# Side-chain replacements in a nanobody directed at a Pseudomonas DUF1652 protein

The target is a DUF1652 domain-containing protein from Pseudomonas, possibly represented here by a single domain. The site lies where a β-strand with exposed backbone runs beside a helix bearing both hydrophobic and acidic side chains.

Target sequence: MELCRNVESAFLPLRCACRIPDGRFMTIQILAEGSDNVELTVVGIDIGNLGDAQRINQLVSDICFDYELARDGDDTSPTGYSPNLLHR

Starting nanobody (VHH): QVQLVESGGGLVQAGGSLRLSCAASERTSSIGTMGWFRQAPGKEREFVAAISWNIDRTDYADSVKGRFTISRDNNKNTISLQMNSLKPEDTAVYYCAAVRRVFPTTRPEEYDHWGQGTQVTVSS

The two are predicted to dock like this:
């Protein structure tokens, strides 16, 4: 619960739903702007790799960068989103 | 450092099949894409196929669609390439590659880790 809340918070302003249905592998569902529609479901995230805020921030940054490029169709400049990374 | 090891290459007659495997010594991060590139003598390295570990996405070069199938085994950090209906023009060194991206990319310069390659030779 706390881990998913931290991940969801770090994604803001990009909204997502984070869950760990089997207690080991996290699923992150990124929501479309202005709706509750799921735009991307990311699976297979081993929570053993998320033991501190730096690792959570790196995960969030990697996914946001990829998502921004895919959404904009422009892979030369990641613009638009700046995730709300956790402080350490 | 991640090490990628290819296996399964060899000599086969046209119309035959081969299955390549690539094992990663560890996952590079929680997210990633792995794939196959190939390079024939005198040609640039070209994209063959890639698979994401995090989303339901596979990409294939047009020249191999319908003949090649990429798959993954998350428990073994392994991807495989089933190559059917092989043609002499499929002859090349096949390289396994990995990148910390959710979405596959066809650009070899964007991949961070590479195997040493395995030779596939398709005779007429």
């Amino acid at each position: 619960m706390e881990l998913c809340r931290n991940v969801e918070s770090a994604f803001l302003p990009l909204r997502c739903a984070c869950r760990i249905p089997d207690g080991r592998f996290m699923t992150i569902q990124i929501l479309a702007e202005g709706s509750d529609n799921v735009e991307l479901t990311v699976v297979g995230i081993d929570i053993g790799n998320l033991g501190d805020a730096q690792r959570i921030n790196q995960l969030v940054s990697d996914i946001c960068f990829d998502y921004e490029l895919a959404r904009d169709g422009d892979d030369t400049s990641p613009t638009g989103y700046s995730p709300n990374l956790l402080h350490r | 450092q991640v090490q990628l090891v290819e296996s399964g290459g060899g000599l086969v007659q046209a119309g035959g099949s081969l299955r390549l495997s690539c094992a990663a010594s560890e996952r590079t991060s929680s997210i990633g894409t792995m794939g196959w590139f190939r390079q024939a003598p005198g040609k640039e390295r070209e994209f063959v196929a890639a698979i994401s570990w995090n989303i339901d996405r596979t990409d294939y070069a047009d020249s191999v669609k319908g003949r090649f199938t990429i798959s993954r085994d998350n428990n073994k950090n392994t991807i495989s390439l089933q190559m059917n209906s092989l043609k002499p023009e499929d002859t090349a060194v096949y390289y396994c590659a990995a990148v910390r991206r959710v979405f596959p990319t066809t650009r070899p310069e964007e991949y961070d880790h590479w195997g040493q390659g395995t030779q596939v030779t398709v005779s007429s």

Numbering is sequential along each chain and follows no antibody scheme. Structures and outcomes alike are computed, with each verdict resting on a predicted interface rather than an experiment.

Initially, the binder's CDR1 places Ser30 against target Ile45 and Asn49, and Ile31 against Asp62 and Ile63. In CDR2, Asn54 hydrogen-bonds to the backbone of target Val43, while Ile55 covers Leu40 and Val42. CDR3 follows the target helix, where Arg100 and Arg101 form salt bridges with Asp62 and Asp66, respectively. Each variant is compared with its parent, the best design so far, and its replacements are discarded unless it becomes the new parent.

## 1. Ser30Ile/Val102Tyr

Ser30Ile/Val102Tyr is predicted to bind worse than the starting design. Ile30 keeps neither the serine's packing against target Ile45 nor its hydrogen bond to Asn49. Tyr102 reaches target Leu59 and Ile63 but gives up the backbone hydrogen bond to Asp66. The pose shifts, separating Ile31 from target Ile63 and breaking the Arg100 salt bridge, perhaps because the larger side chains do not fit the original arrangement.

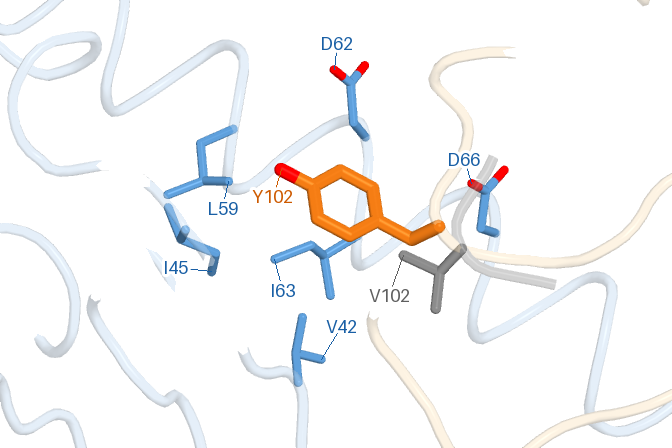
Val102Tyr near target Leu59, Ile63 and Asp66, with the old side chain in gray, the new one in orange and target residues in blue. The close-ups each come from a single predicted structure, whose polar contacts are dashed; the text goes by what most predictions agree on, which may be fewer bonds.

## 2. Ser30Gly/Val102Leu

Predicted affinity increases with Ser30Gly/Val102Leu, which becomes the parent. Leu102 retains the backbone hydrogen bond to target Asp66 and adds packing against Val42 and Asp66. Gly30 only grazes the serine's former partners, and Phe103 leaves target Leu40. Leucine's extra reach toward the hydrophobic strand plausibly outweighs these losses, although glycine may also contribute.

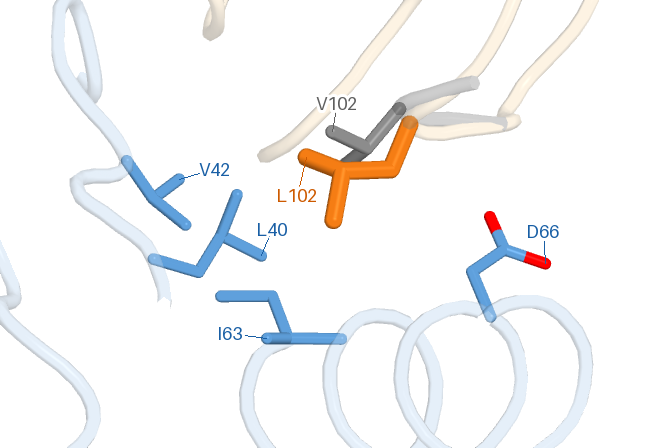
Val102Leu among target Leu40, Val42, Ile63 and Asp66.

## 3. Trp53Phe/Leu102Val

The calculation disfavors Trp53Phe/Leu102Val. Either aromatic residue at binder position 53 only skims the target strand. Returning to valine removes the packing against target Val42 and Asp66, and the Arg101 salt bridge disappears, although Phe103 regains target Leu40. This supports a preference for leucine at 102 without isolating it.

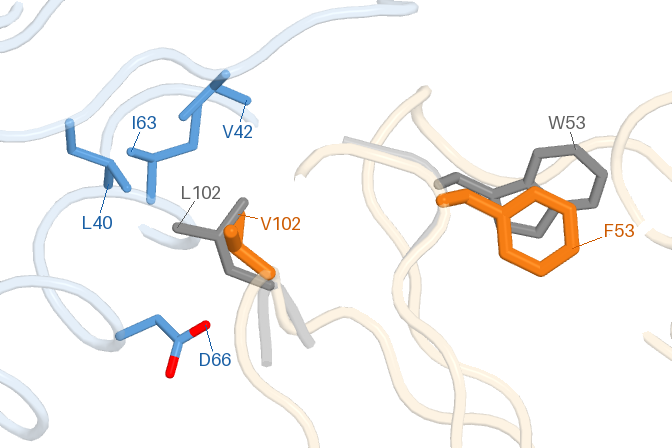
Leu102Val and Trp53Phe, with target Leu40, Val42, Ile63 and Asp66.

## 4. Ser29Tyr/Asn54Ile

Ser29Tyr/Asn54Ile is predicted to destabilize the complex severely. In the parent, Ser29 makes glancing contact with target Asn49 and Arg55, whereas Asn54 rests on Val42 and hydrogen-bonds to the Val43 backbone. The variant cannot be placed reliably, so its contacts are unknown. A nonpolar, β-branched isoleucine may disturb the pairing with the strand, but the tyrosine could share responsibility.

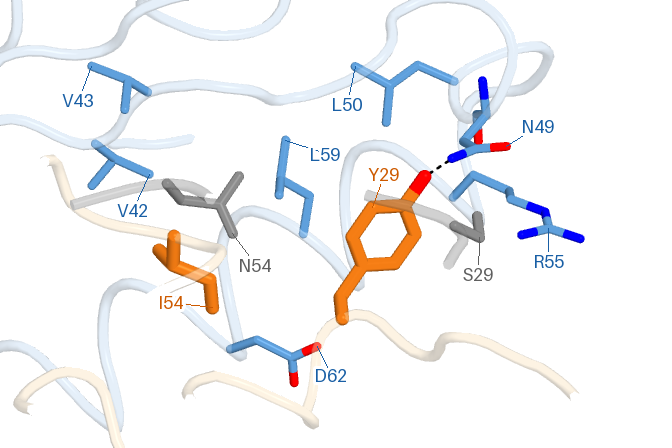
Asn54Ile and Ser29Tyr, with target Val42, Val43, Asn49 and Arg55.

## 5. Ile55Phe/Arg100His

With Ile55Phe/Arg100His, predicted affinity decreases sharply. The parent's Ile55 lies against target Val42 and its Arg100 pairs with Asp62, but no dependable pose emerges for the variant. Phenylalanine may crowd the strand, and histidine, shorter and mostly neutral, is a poor substitute for arginine in a salt bridge.

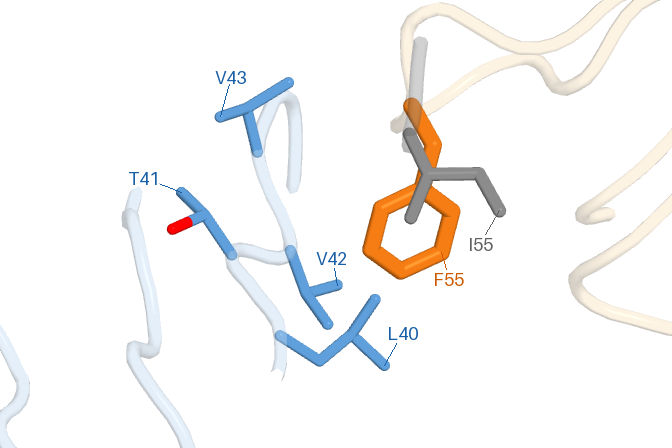
Ile55Phe laid onto the parent's pose, beside target Leu40, Thr41, Val42 and Val43.

## 6. Asn54Leu/Arg100Ile

Asn54Leu/Arg100Ile is strongly disfavored by the calculation. It removes both the amide beside target Val43 and the positive charge facing Asp62, and the binder's placement becomes uncertain. Hydrocarbon side chains can satisfy neither exposed backbone nor a carboxylate, so either replacement could account for the result.

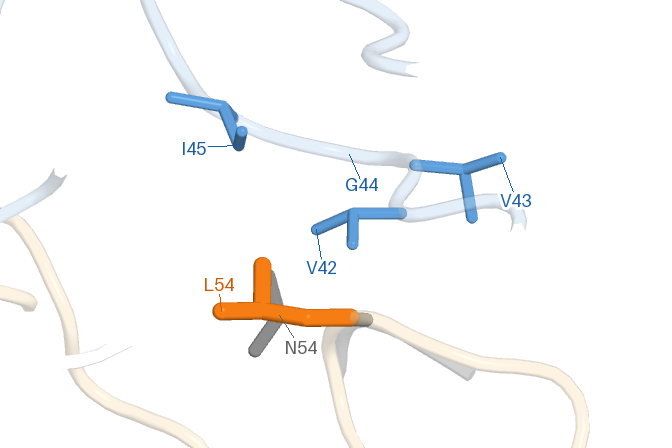
Asn54Leu alongside the target strand from Val42 to Ile45.

## 7. Ile55Glu/Arg100Ser

The Ile55Glu/Arg100Ser variant is predicted to bind far worse. Without a trustworthy pose, the explanation must be inferred from the parent. Glutamate would bring a charge to hydrophobic target Val42, while the short, neutral serine cannot reproduce the salt bridge with Asp62.

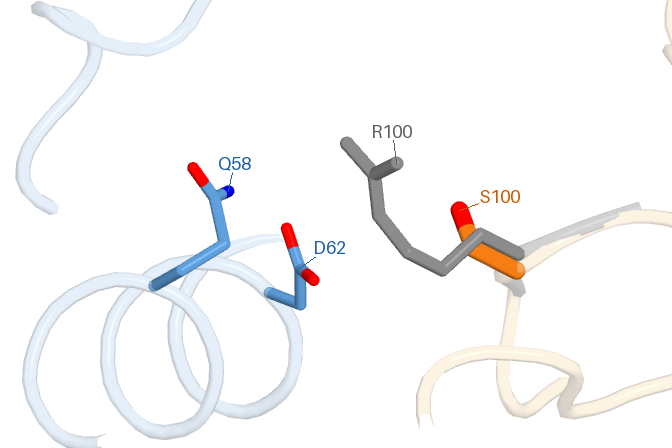
Arg100Ser superimposed on the parent's pose, near target Gln58 and Asp62.

## 8. Asn54Glu/Arg101Tyr

A large decrease in predicted affinity follows Asn54Glu/Arg101Tyr, and the binding geometry is unresolved. Glutamate is longer than asparagine and lacks its side-chain hydrogen-bond donor, which may matter beside the backbone of target Val43. Tyrosine, meanwhile, removes the charge that pairs with target Asp66.

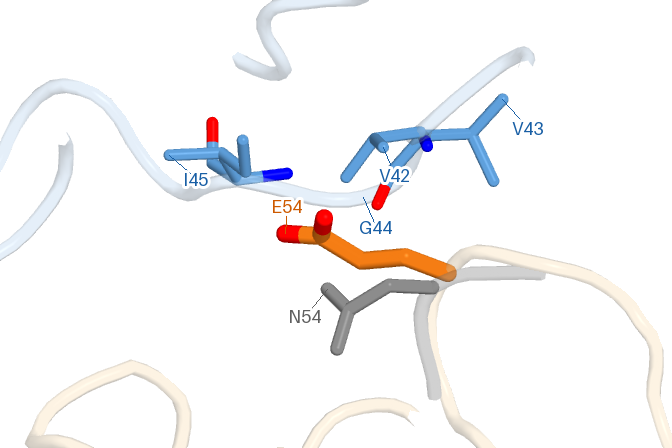
Asn54Glu laid onto the parent's pose, next to target Val42, Val43, Gly44 and Ile45.

## 9. Arg27His/Ile31Leu

Arg27His/Ile31Leu is predicted to destabilize the complex. Binder position 27 exchanges a hydrogen bond to the backbone of target Gly44 for hydrogen bonding and packing with Asp46. Leu31 still meets target Asp62 but loses Ile63, suggesting that the position of the side-chain branch matters. In CDR3, Arg100 also loses its packing against target Asp62, and Arg101 its salt bridge.

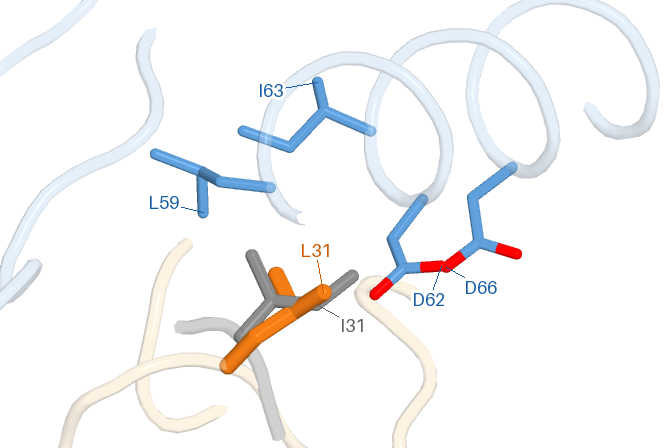
Ile31Leu facing target Leu59, Asp62, Ile63 and Asp66.

## 10. Ser29Gly/Leu102Thr

The calculation strongly disfavors Ser29Gly/Leu102Thr. Gly29, like serine, makes only marginal contact. Thr102 keeps the interactions with target Asp66 and adds a hydrogen bond to it, yet no longer reaches Val42, and Arg100 loses its packing against Asp62. Extra polar bonding seems not to compensate for hydrophobic coverage here, though glycine may also loosen CDR1.

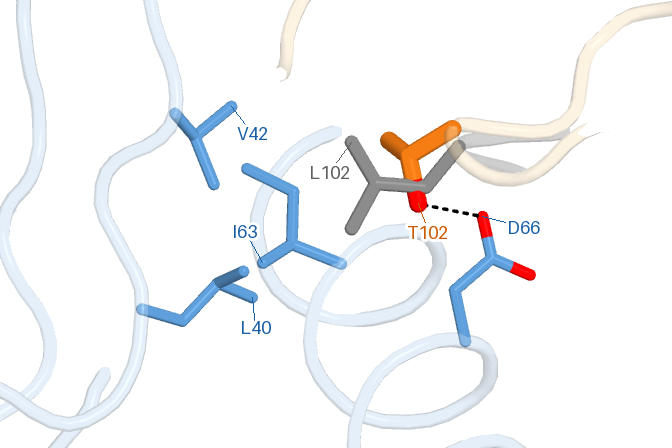
Leu102Thr among target Leu40, Val42, Ile63 and Asp66.

## 11. Ile55Leu/Leu102Asp

Predicted affinity falls steeply for Ile55Leu/Leu102Asp. Both original side chains contact target Val42, and the variant has no reliable pose. Aspartate would put a negative charge between that valine and the target's Asp66, a likely penalty that obscures any effect of the milder Ile55Leu.

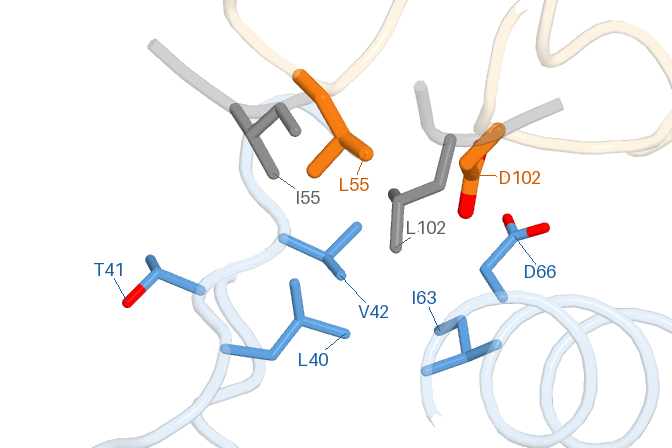
Leu102Asp and Ile55Leu, with target Leu40, Val42, Ile63 and Asp66.

## 12. Asn54Asp/Phe103Leu

Asn54Asp/Phe103Leu is predicted to bind much worse, with a placement too uncertain to assign contacts. Aspartate preserves asparagine's shape but exchanges its amide donor for a negative charge, probably a poor match for the backbone of target Val43. Leucine may separately alter the packing that Phe103 provides against target Asp66 and Ala70.

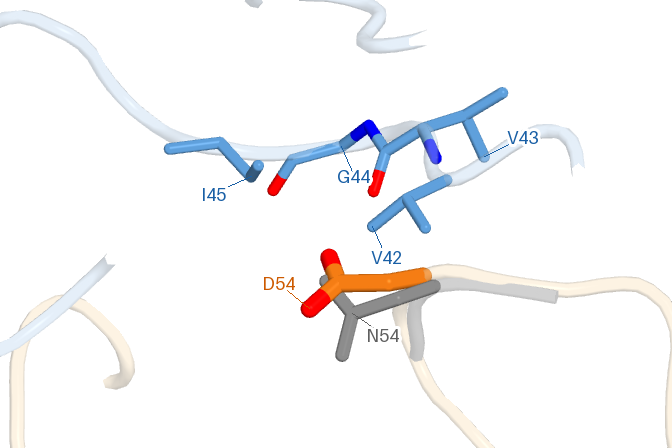
Asn54Asp superimposed on the parent's pose, along target residues Val42 to Ile45.

## 13. Ser29Phe/Phe103Tyr

Ser29Phe/Phe103Tyr is strongly favored by the calculation and becomes the parent. Where serine only brushes the surface, Phe29 settles against target Asn49, Leu50, Arg55, Gln58 and Leu59. Its ring presumably suits the leucines and the aliphatic portions of their polar neighbors. Tyr103 keeps target Asp66 and Ala70 as partners, and Ile55 gains Leu40. The contacts point to position 29 as the main contributor, although the replacements are not tested separately.

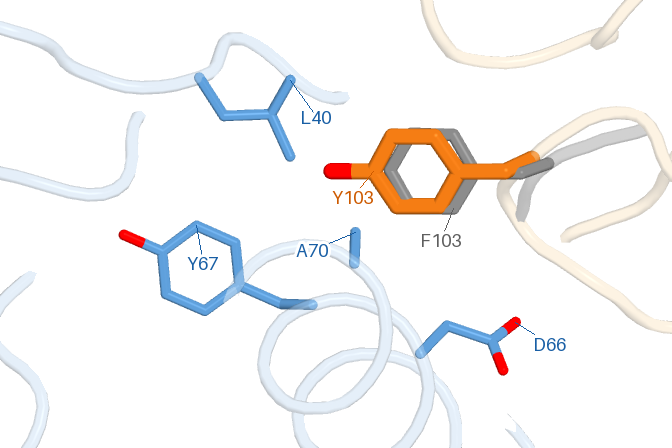
Phe103Tyr near target Leu40, Asp66, Tyr67 and Ala70.

## 14. Arg101His/Arg107Lys

Predicted affinity decreases with Arg101His/Arg107Lys. His101 still lies against target Asp66, but a hydrogen bond takes the place of the salt bridge. Binder Asn54 gains packing with Val42, while Phe29 loses target Leu59 and Ile55 loses Leu40. Since position 107 has no persistent target contact in either design, the lost charge at 101 is the likelier cause.

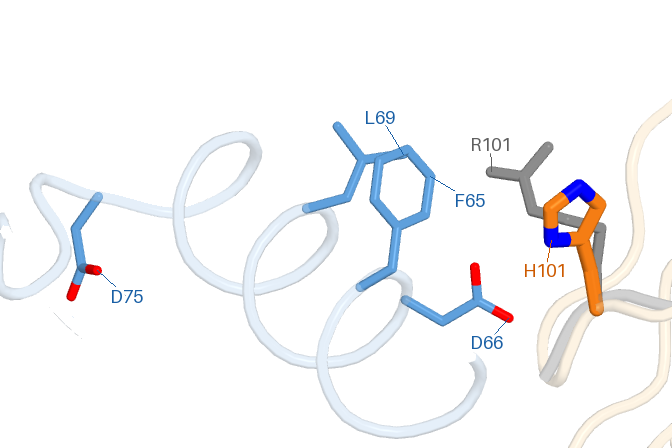
Arg101His with target Phe65, Asp66, Leu69 and Asp75.

## 15. Tyr103Met/Glu110Asp

Tyr103Met/Glu110Asp is predicted to stabilize the complex and is carried forward as the parent. Met103 maintains the packing against target Asp66 and Ala70 and adds a backbone hydrogen bond to Asp66. Ile31 now also reaches target Ile45, and Arg101 reaches Phe65. A flexible methionine may let the loop seat more closely. Position 110 makes no lasting contact before or after, but an indirect contribution remains possible.

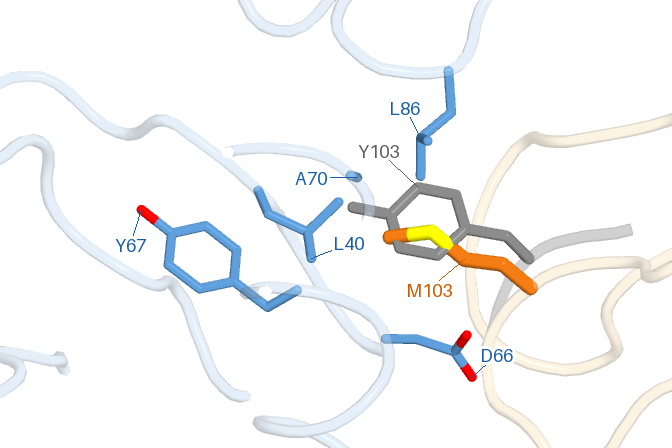
Tyr103Met near target Leu40, Asp66, Tyr67, Ala70 and Leu86.

## 16. Phe29Tyr/Arg57Ser

Phe29Tyr/Arg57Ser is predicted to bind far worse than its parent. Of the target patch covered by Phe29, Tyr29 retains only Arg55, suggesting that the added hydroxyl is poorly accommodated. Ser57 loses just a faint contact with target Leu85, though its share of the effect cannot be separated.

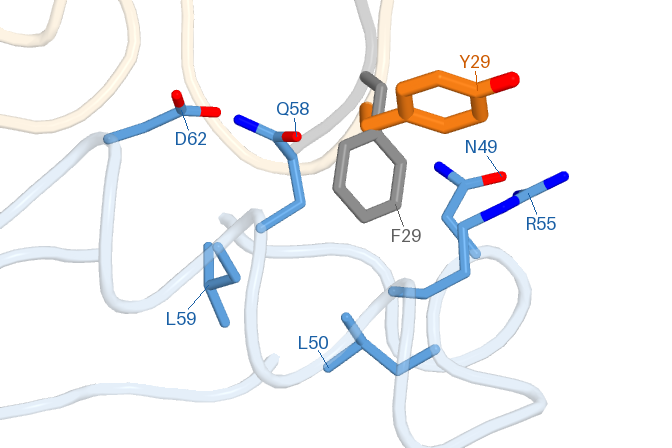
Phe29Tyr among target Asn49, Leu50, Arg55, Gln58 and Leu59.

## The resulting design and the target's preferences

The best design overall is variant 15, which carries Ser29Phe/Ser30Gly/Val102Leu/Phe103Met/Glu110Asp relative to the start. It is predicted to bind far better than the starting nanobody, and its interface is modelled with confidence.

Final sequence: QVQLVESGGGLVQAGGSLRLSCAASERTFGIGTMGWFRQAPGKEREFVAAISWNIDRTDYADSVKGRFTISRDNNKNTISLQMNSLKPEDTAVYYCAAVRRLMPTTRPEDYDHWGQGTQVTVSS

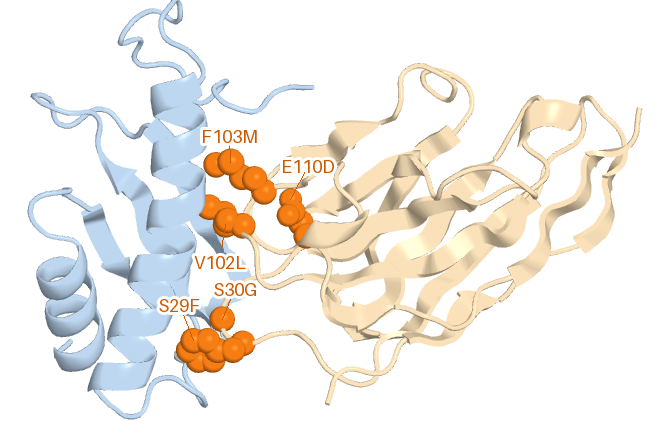
The whole final complex, with the target in pale blue, the binder in pale orange and side chains that differ from the start as orange spheres.

Because every variant pairs replacements, preferences at single positions remain inferences. The predictions favor closely fitted hydrophobic side chains: phenylalanine at binder position 29 for the patch around target Leu50 and Leu59, isoleucine at 31 for Ile45 and Ile63, isoleucine at 55 for Leu40 and Val42, and leucine at 102 between strand and helix. Position 103 accepts aromatic residues against target Asp66 and Ala70, although the most favored design has methionine there, along with glycine at 30.

The favored polar anchors are binder Asn54, bonded to the backbone of target Val43, and Arg100 and Arg101, paired with target Asp62 and Asp66. The predictions argue against replacing these anchors, introducing acidic residues at 54, 55 or 102, shortening Leu102, or placing tyrosine at 29 or 102.